The target is the swarming motility protein SwrD from a bioreactor metagenome, possibly one domain of it: MIELTKMNDEKFFINPNLIEIIENTPDTLITTMSGKKYYVLESVQEVSVKVMEYYQKINMRKAKTKTK

The starting design is a minibinder of 94 residues: SRRLFDRLMDAAVRIIAEIREENGQALSPGEQARQREADRVARVALAREVEGYSPEDIILVMLDYVVGQLGAVSGAEFERANREFRRILRELQQ

Modelled complex:
């Protein structure tokens, strides 16, 4: 999960696997696969970095359980 | 490790149902039956995924599961799940 901030400054958590589209209109809009929409204060770039860091963290967990 | 995972999975299923109820999104009886089968399948898959994970990483997987099942959660709902999972970890470390 990643932490994001709604336009009213409330924090919330979303699983990045559920994100279908991230776009700038002119605010950052996240559309989930279920069709739910969230306007967030984070920029598209900030959301993208958080998503990337999430998947890096998951990959590091999996790598720790594998040995060569 | 597997005891921790099973305890966390039981708590996750309970917390998801409680949050749905509180948000007026309680499942119908037919949806509940489908959800119970999905939970059983998820338990098998997640148990395999967390083999060899640290307790902290198992908790993160379980938090991801809760958020994924609900789509999104408030900060308060997230911290509720996090507190319960960490309480369970502390209990089993004795």
């Amino acid at each position: 999960m990643i932490e994001l901030t709604k336009m009213n400054d409330e924090k919330f958590f979303i699983n990045p696997n559920l994100i279908e589209i991230i776009e700038n209109t002119p605010d950052t809009l996240i559309t989930t696969m279920s069709g739910k929409k969230y306007y967030v204060l984070e920029s598209v770039q900030e959301v993208s970095v958080k998503v990337m860091e999430y998947y890096q963290k998951i990959n590091m967990r999996k790598a720790k359980t594998k040995t060569k | 490790s597997r005891r921790l995972f099973d305890r966390l999975m039981d708590a996750a299923v309970r917390i998801i149902a409680e949050i749905r109820e509180e948000n007026g999104q309680a499942l119908s009886p037919g949806e509940q039956a489908r959800q119970r089968e999905a939970d059983r399948v998820a338990r098998v898959a997640l148990a395999r995924e967390v083999e060899g994970y640290s307790p902290e990483d198992i908790i993160l997987v379980m938090l991801d599961y809760v958020v994924g099942q609900l789509g999104a959660v408030s900060g308060a709902e997230f911290e509720r799940a996090n507190r319960e999972f960490r309480r369970i970890l502390r209990e089993l470390q004795q």

On the target, the site combines a strand running from Lys11 to Ile14, the nearby Met1, Asn15 and Tyr38, and a helix bearing Tyr54, Lys57, Arg61, Lys64 and Thr65. The binder meets the strand through backbone hydrogen bonds from Val73 and Gly75, packs Val67 and Phe78 against target Met1 and Phe13, and reaches the helix with Tyr53, Asp57 and Asp64.

Every structure and every effect on binding described here is computed, not measured. Each variant is made from the best design so far, the incumbent, and compared with it.

D64F is predicted to diminish binding sharply. Asp64, in the binder's third helix, hydrogen bonds to the backbone of target Met1 and to target Tyr54, against which it also packs, while its own backbone bonds to target Asn15. A phenyl ring cannot form the side-chain hydrogen bonds and needs more room, which may be why the variant has no reliable placement on the target.

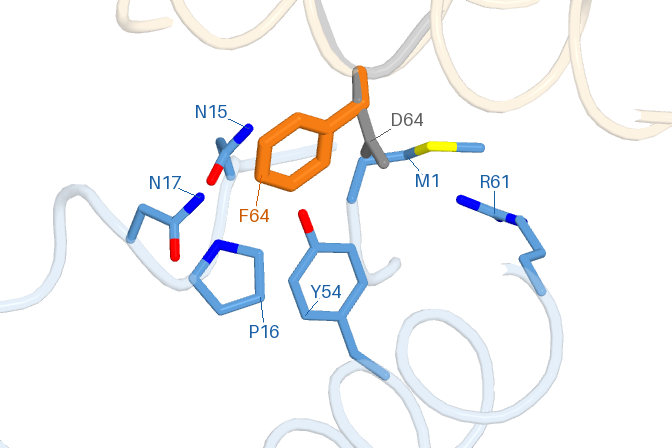
D64F laid onto the earlier pose near target Met1, Asn15, Tyr54 and Arg61, with the old side chain gray, the new one orange and target residues blue. Only one of the repeated predictions is pictured each time, with dashes for its possible hydrogen bonds; the text goes by what most predictions agree on, which may be fewer bonds.

With D64P, predicted affinity is far lower, and the binding geometry becomes uncertain. Proline removes the same carboxylate, and because it lacks a backbone amide hydrogen, it may also distort the helix that lies along the site.

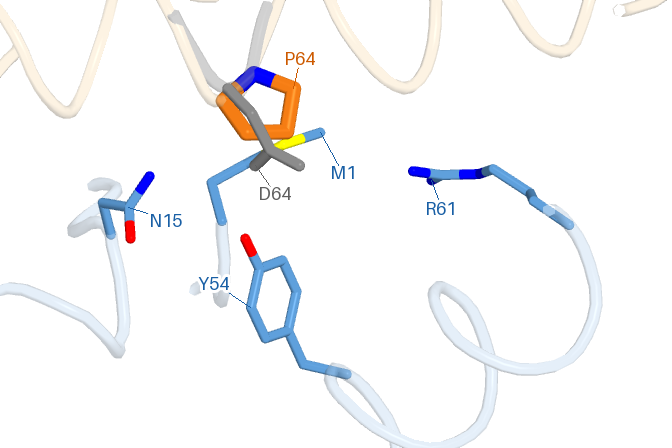
D64P laid onto the earlier pose, beside target Met1, Asn15, Tyr54 and Arg61.

R48E leaves predicted binding essentially unchanged. Position 48 lies in the binder's second helix, where neither arginine nor glutamate keeps a consistent contact with the target. That probably explains why even a charge reversal passes with little effect, and the starting design remains the incumbent.

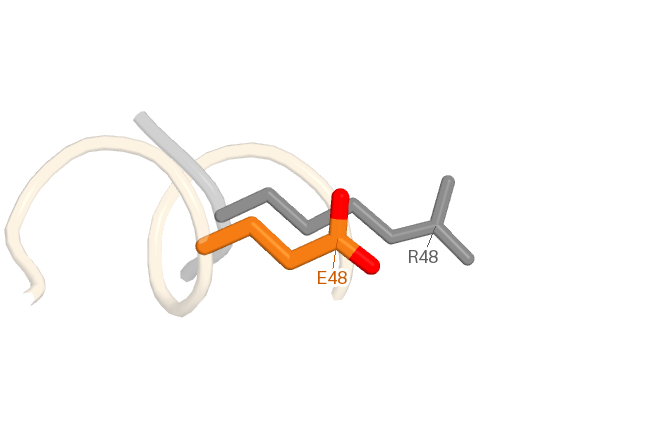
R48E, with no target residue near enough to be drawn.

A17E ranks about level with the incumbent. Neither the old nor the new residue, in the binder's first helix, steadily engages the target. Elsewhere, binder Ala72 gains packing against target Ile14 and binder Asp64 loses its backbone bond to target Asn15, so modelled contacts can shift without changing the outcome. The mutation is not kept.

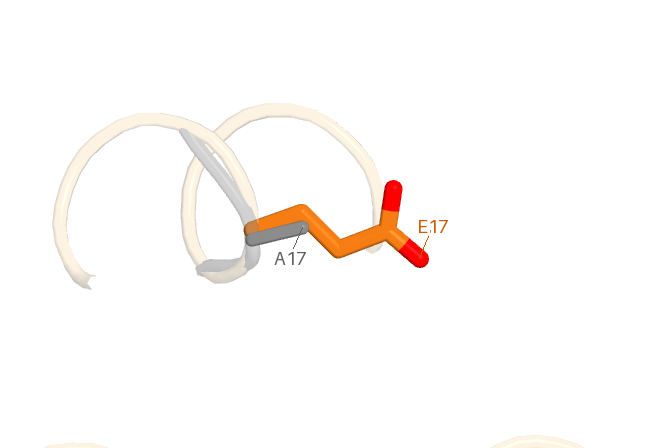
A17E, with no target residue within drawing range.

Predicted binding is reduced by D57S. Asp57, in the binder's third helix, rests against target Arg61 and forms a salt bridge with target Lys64. Serine is shorter and neutral, so the likely cost is lost attraction to this basic patch, although the variant's position is too uncertain to confirm that.

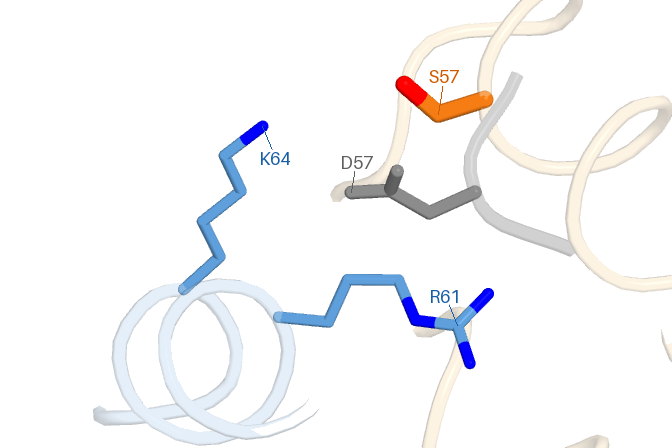
D57S beside target Arg61 and Lys64.

F78S ranks far lower than the incumbent. From the binder's fourth helix, Phe78 lays its ring against target Met1 and Phe13. A small polar serine cannot cover those hydrophobic side chains, and the lack of a convincing modelled complex suggests that this packing helps anchor the binder.

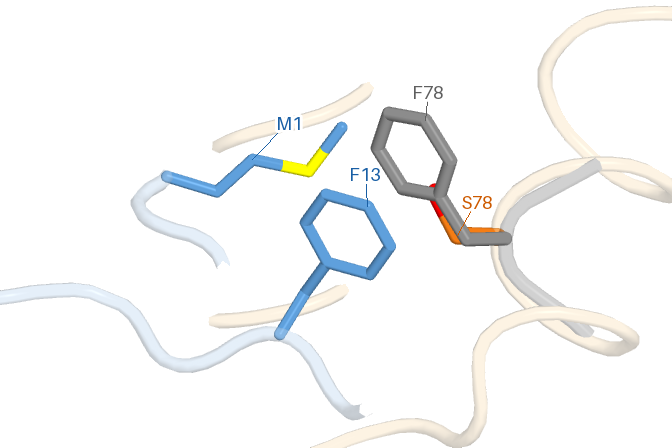
F78S with target Met1 and Phe13.

For D6E+G68P+G75A, predicted affinity is much lower. In the incumbent, Asp6 has no lasting target contact, Gly68 grazes target Asn15 and Leu18, and Gly75 shares a backbone hydrogen bond with target Lys11. Proline could disrupt the third helix, and alanine could disturb the backbone geometry at position 75. With the mutations combined and no dependable structure, the loss cannot be assigned to any one of them.

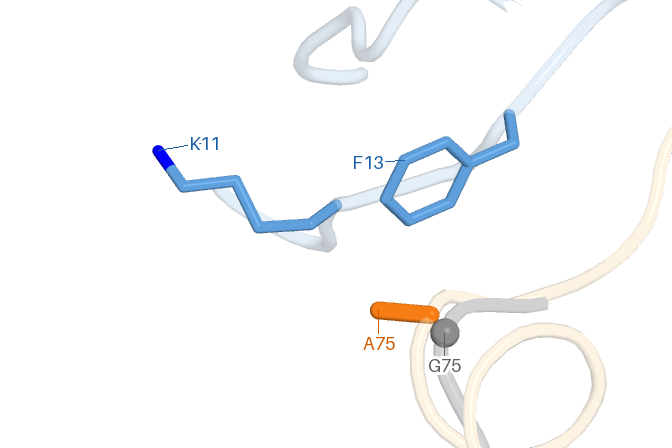
The G75A mutation next to target Lys11 and Phe13.

D57E+G71L+F78W is predicted to diminish binding greatly. All three mutations enlarge a binder residue: Asp57 beside target Arg61 and Lys64, the loop residue Gly71 that skims target Phe13 to Asn15 and Leu18, and Phe78 on target Met1 and Phe13. Crowding is plausible, as is the loss of a loop shape that suits glycine, but the variant does not dock clearly enough to tell.

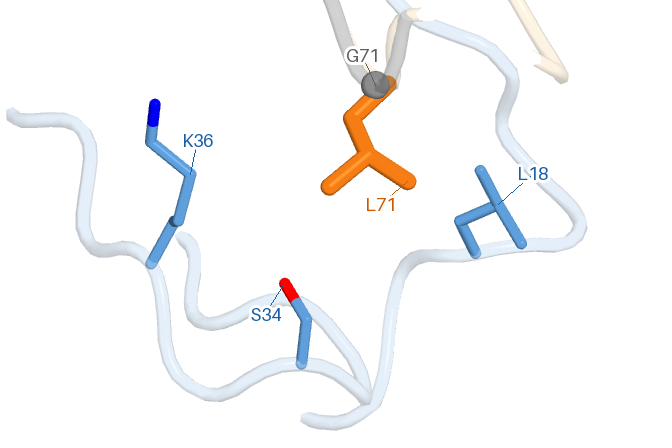
The G71L mutation with target Leu18, Ser34 and Lys36.

D57Y ranks far below the incumbent and yields no trustworthy complex. Like serine, tyrosine gives up the charge that pairs with target Lys64. Its larger predicted penalty may reflect the added difficulty of fitting an aromatic ring against the target helix.

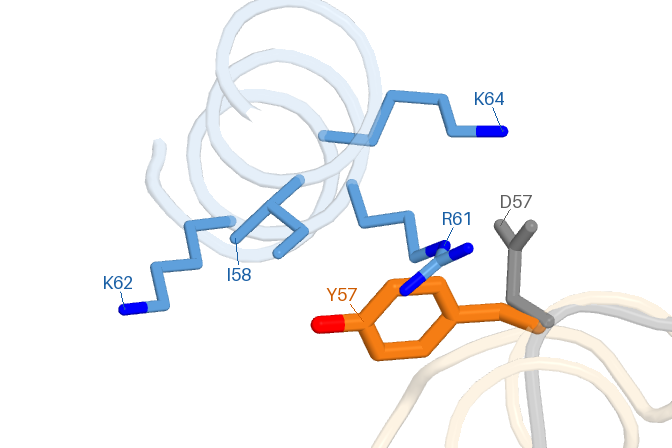
D57Y laid onto the earlier pose, near target Ile58, Arg61, Lys62 and Lys64.

Y53L+V61T+F78N lowers predicted affinity. The binder's loop residue Tyr53 had packed against target Arg61 and Thr65, Val61 had lightly touched that arginine, and Phe78 had covered target Met1 and Phe13. The new contacts cannot be read with confidence. A polar residue at position 78 is a reasonable suspect given F78S, though the other mutations may contribute in either direction.

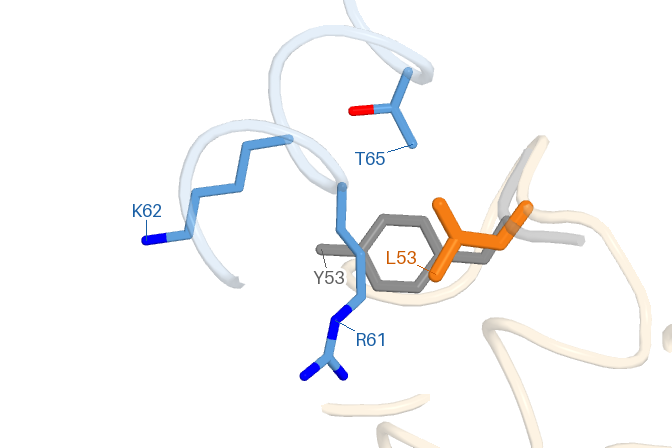
The Y53L mutation beside target Arg61, Lys62 and Thr65.

Predicted binding is strongly reduced by D64L, which leaves the binder without a well-defined placement. Leucine suits a helix and is closer to aspartate in shape than phenylalanine is, yet its side chain cannot hydrogen bond to target Met1 or Tyr54. This points to the missing carboxylate as the problem shared by the replacements at this position.

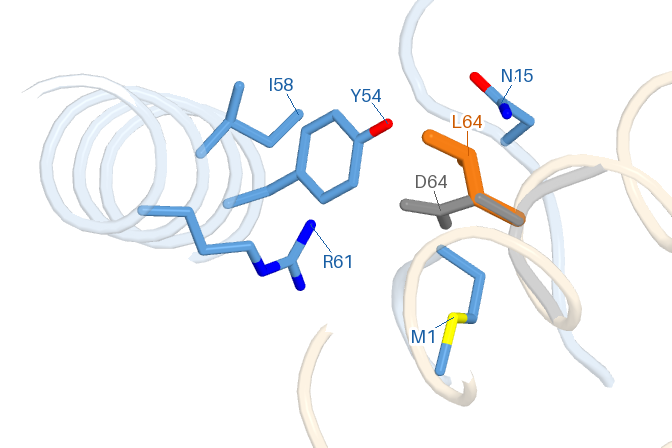
D64L laid onto the earlier pose, among target Met1, Asn15, Tyr54, Ile58 and Arg61.

L60E is predicted to boost binding. Leu60, in the binder's third helix, makes only glancing contact with target Met1, Lys57 and Arg61, whereas glutamate forms a salt bridge with Lys57. A hydrophobic side chain that seems underused beside basic residues gives way to one that complements their charge. This variant becomes the incumbent.

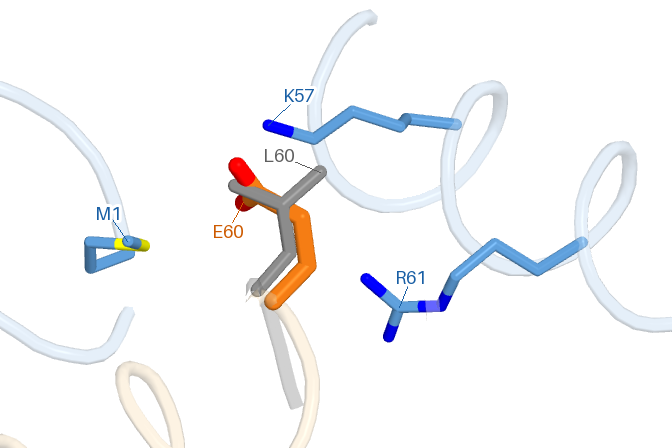
L60E with target Met1, Lys57 and Arg61.

R3E+E60L+A72T ranks far lower than the new incumbent. Binder Arg3 has no stable target contact to lose, but restoring Leu60 removes the salt bridge to target Lys57, and threonine adds a branched side chain where binder Ala72 meets target Phe12 and Tyr38. The reversion probably accounts for part of the drop; without a reliable model of the complex, the rest is unexplained.

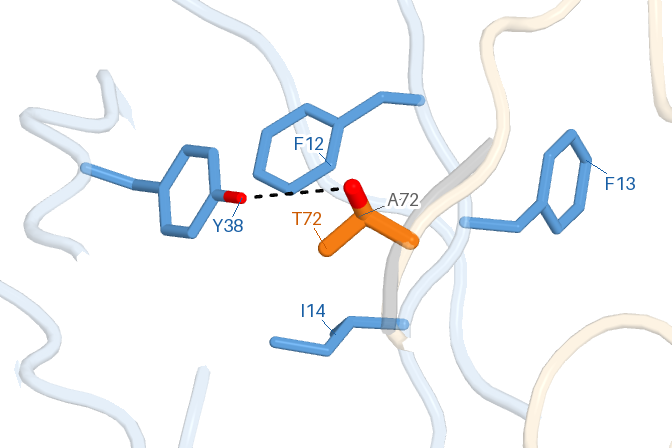
The A72T mutation with target Phe12, Phe13, Ile14 and Tyr38.

With E60D+A72T+S74T, predicted affinity is lower. The shorter Asp60 only brushes target Lys57 and Arg61, and the salt bridge disappears. In the binder's strand, Thr72 keeps the packing on target Phe12 and Tyr38 and adds Ile14, while Thr74 touches the target as faintly as serine did. Binder Val73 gains packing on target Phe13, and binder Asp64 loses its backbone bond to target Asn15. The lost polar contacts may outweigh the added packing, but no mutation is tested alone.

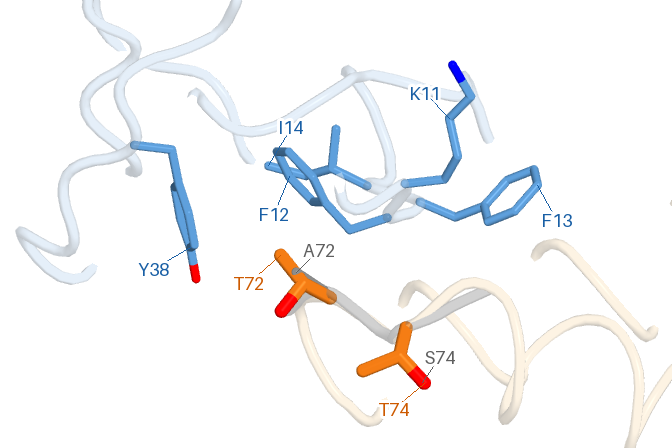
A72T and S74T along target Lys11 to Ile14, with target Tyr38.

Predicted binding is improved by D57E+E60D+G68E. Where binder Gly68 made only slight contact, Glu68 packs against target Asn15, bonds to it through the backbone and hydrogen bonds to target Tyr54. Asp60 now forms salt bridges with both target Lys57 and Arg61, while Glu57 gives up the packing on Arg61 and has no steady partner.

Neighbouring contacts shift too. Binder Val61 settles against target Arg61, and binder Asp64 gains packing on target Met1 and a salt bridge to Lys57 while losing its backbone bond to Asn15. Binder Tyr53 and Leu63 no longer pack on target Thr65 and Met1, respectively. Since E60D also appears in the preceding, lower-ranked variant, its value seems to depend on its surroundings. Glu68 is a plausible contributor, but the credit belongs to the set, and all three mutations pass into the incumbent.

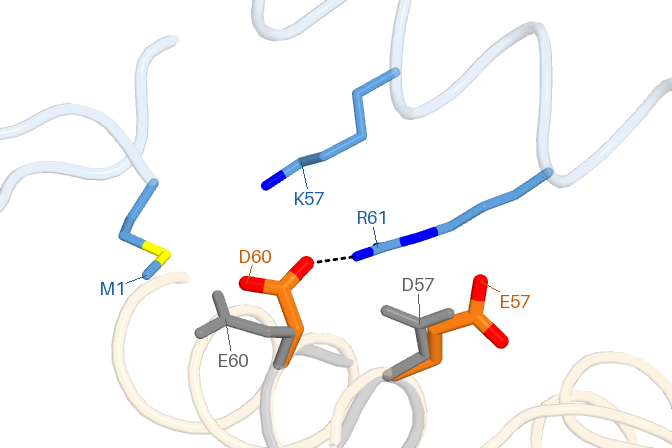
E60D and D57E near target Met1, Lys57 and Arg61, with the old binder laid onto the new pose.

D64V is predicted to diminish binding severely. In this incumbent, Asp64 packs against target Met1, hydrogen bonds to its backbone and pairs with target Lys57 and Arg61. Valine offers neither the charge nor the hydrogen bond acceptors, and no clear docking emerges. Its branching is also awkward in a helix, but loss of the carboxylate is the explanation that fits all the substitutions here.

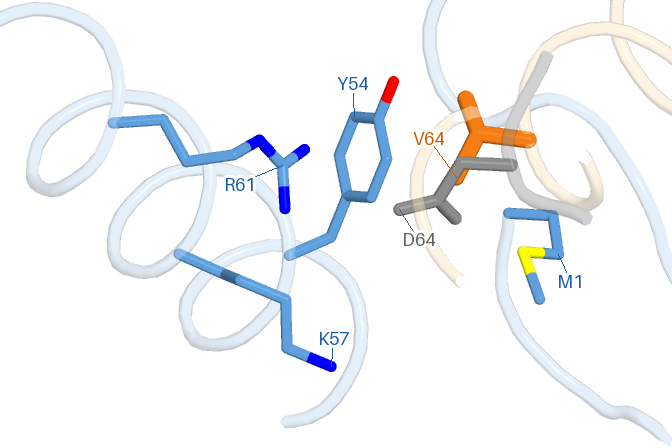
D64V among target Met1, Tyr54, Lys57 and Arg61.

Y53F ranks higher than the incumbent. Binder Tyr53 by now only skims target Arg61 and Lys64, whereas phenylalanine packs against both. Arginine and lysine have long hydrocarbon stems beneath their charged tips, and removing the hydroxyl may let the ring lie more closely along them. The mutation is carried forward.

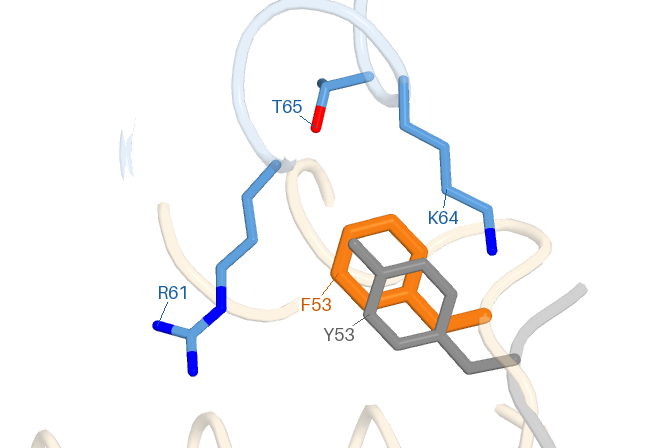
Y53F beside target Arg61, Lys64 and Thr65.

V67E makes predicted affinity far lower. Val67, in the binder's third helix, nestles against target Met1, Phe13 and Ile14. Glutamate would bury a charge in this hydrophobic cluster, a likely reason that the variant cannot be placed with confidence. Although the same helix carries several well-paired acids, this position faces different chemistry, and valine stays.

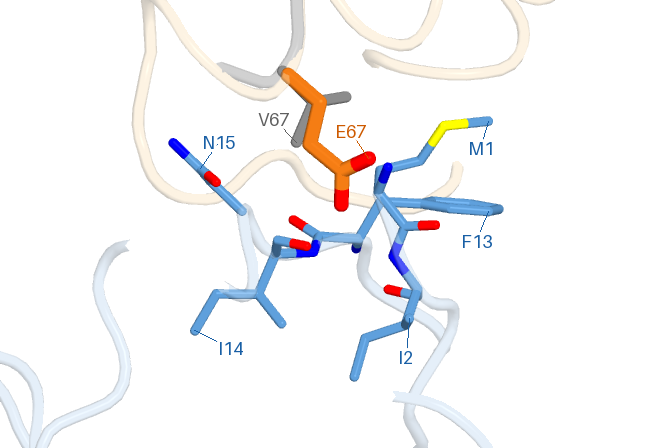
V67E laid onto the earlier pose, near target Met1, Ile2, Phe13, Ile14 and Asn15.

The best design overall carries Y53F+D57E+L60D+G68E, ranks far higher than the start and has a confidently predicted interface: SRRLFDRLMDAAVRIIAEIREENGQALSPGEQARQREADRVARVALAREVEGFSPEEIIDVMLDYVVEQLGAVSGAEFERANREFRRILRELQQ

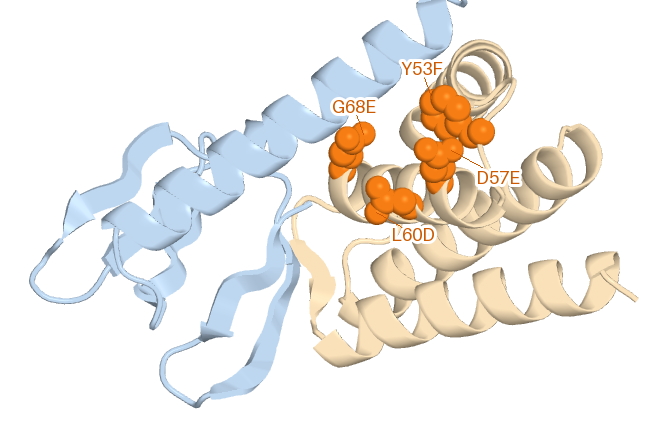
The whole final complex, with the target pale blue, the binder pale orange and the side chains that differ from the start as orange spheres.

The predictions favor a binder that presents acidic side chains to the target's basic helix. Binder Asp64 is central, linking the backbone of target Met1 with Lys57 and Arg61. An acid at binder position 60 serves the same patch, with the preferred length apparently depending on its neighbours, and in the final model binder Glu57 pairs with target Lys64. Around these charges, binder Phe53 packs on target Arg61 and Lys64, and binder Glu68 engages target Asn15 and Tyr54.

At the target's strand, the predictions favor hydrophobic packing and backbone pairing. Binder Val67 and Phe78 cover target Met1 and Phe13, binder Ala72 rests on target Ile14, and binder Gly71, Val73 and Gly75 bond to the backbones of target Asn15, Phe13 and Lys11, respectively. Keeping the small residues in this stretch is the cautious choice, although they are only varied in combinations. The predictions disfavor nonpolar replacements for binder Asp64, loss of the acid at position 57, a negative charge at position 67 and a small polar residue in place of Phe78.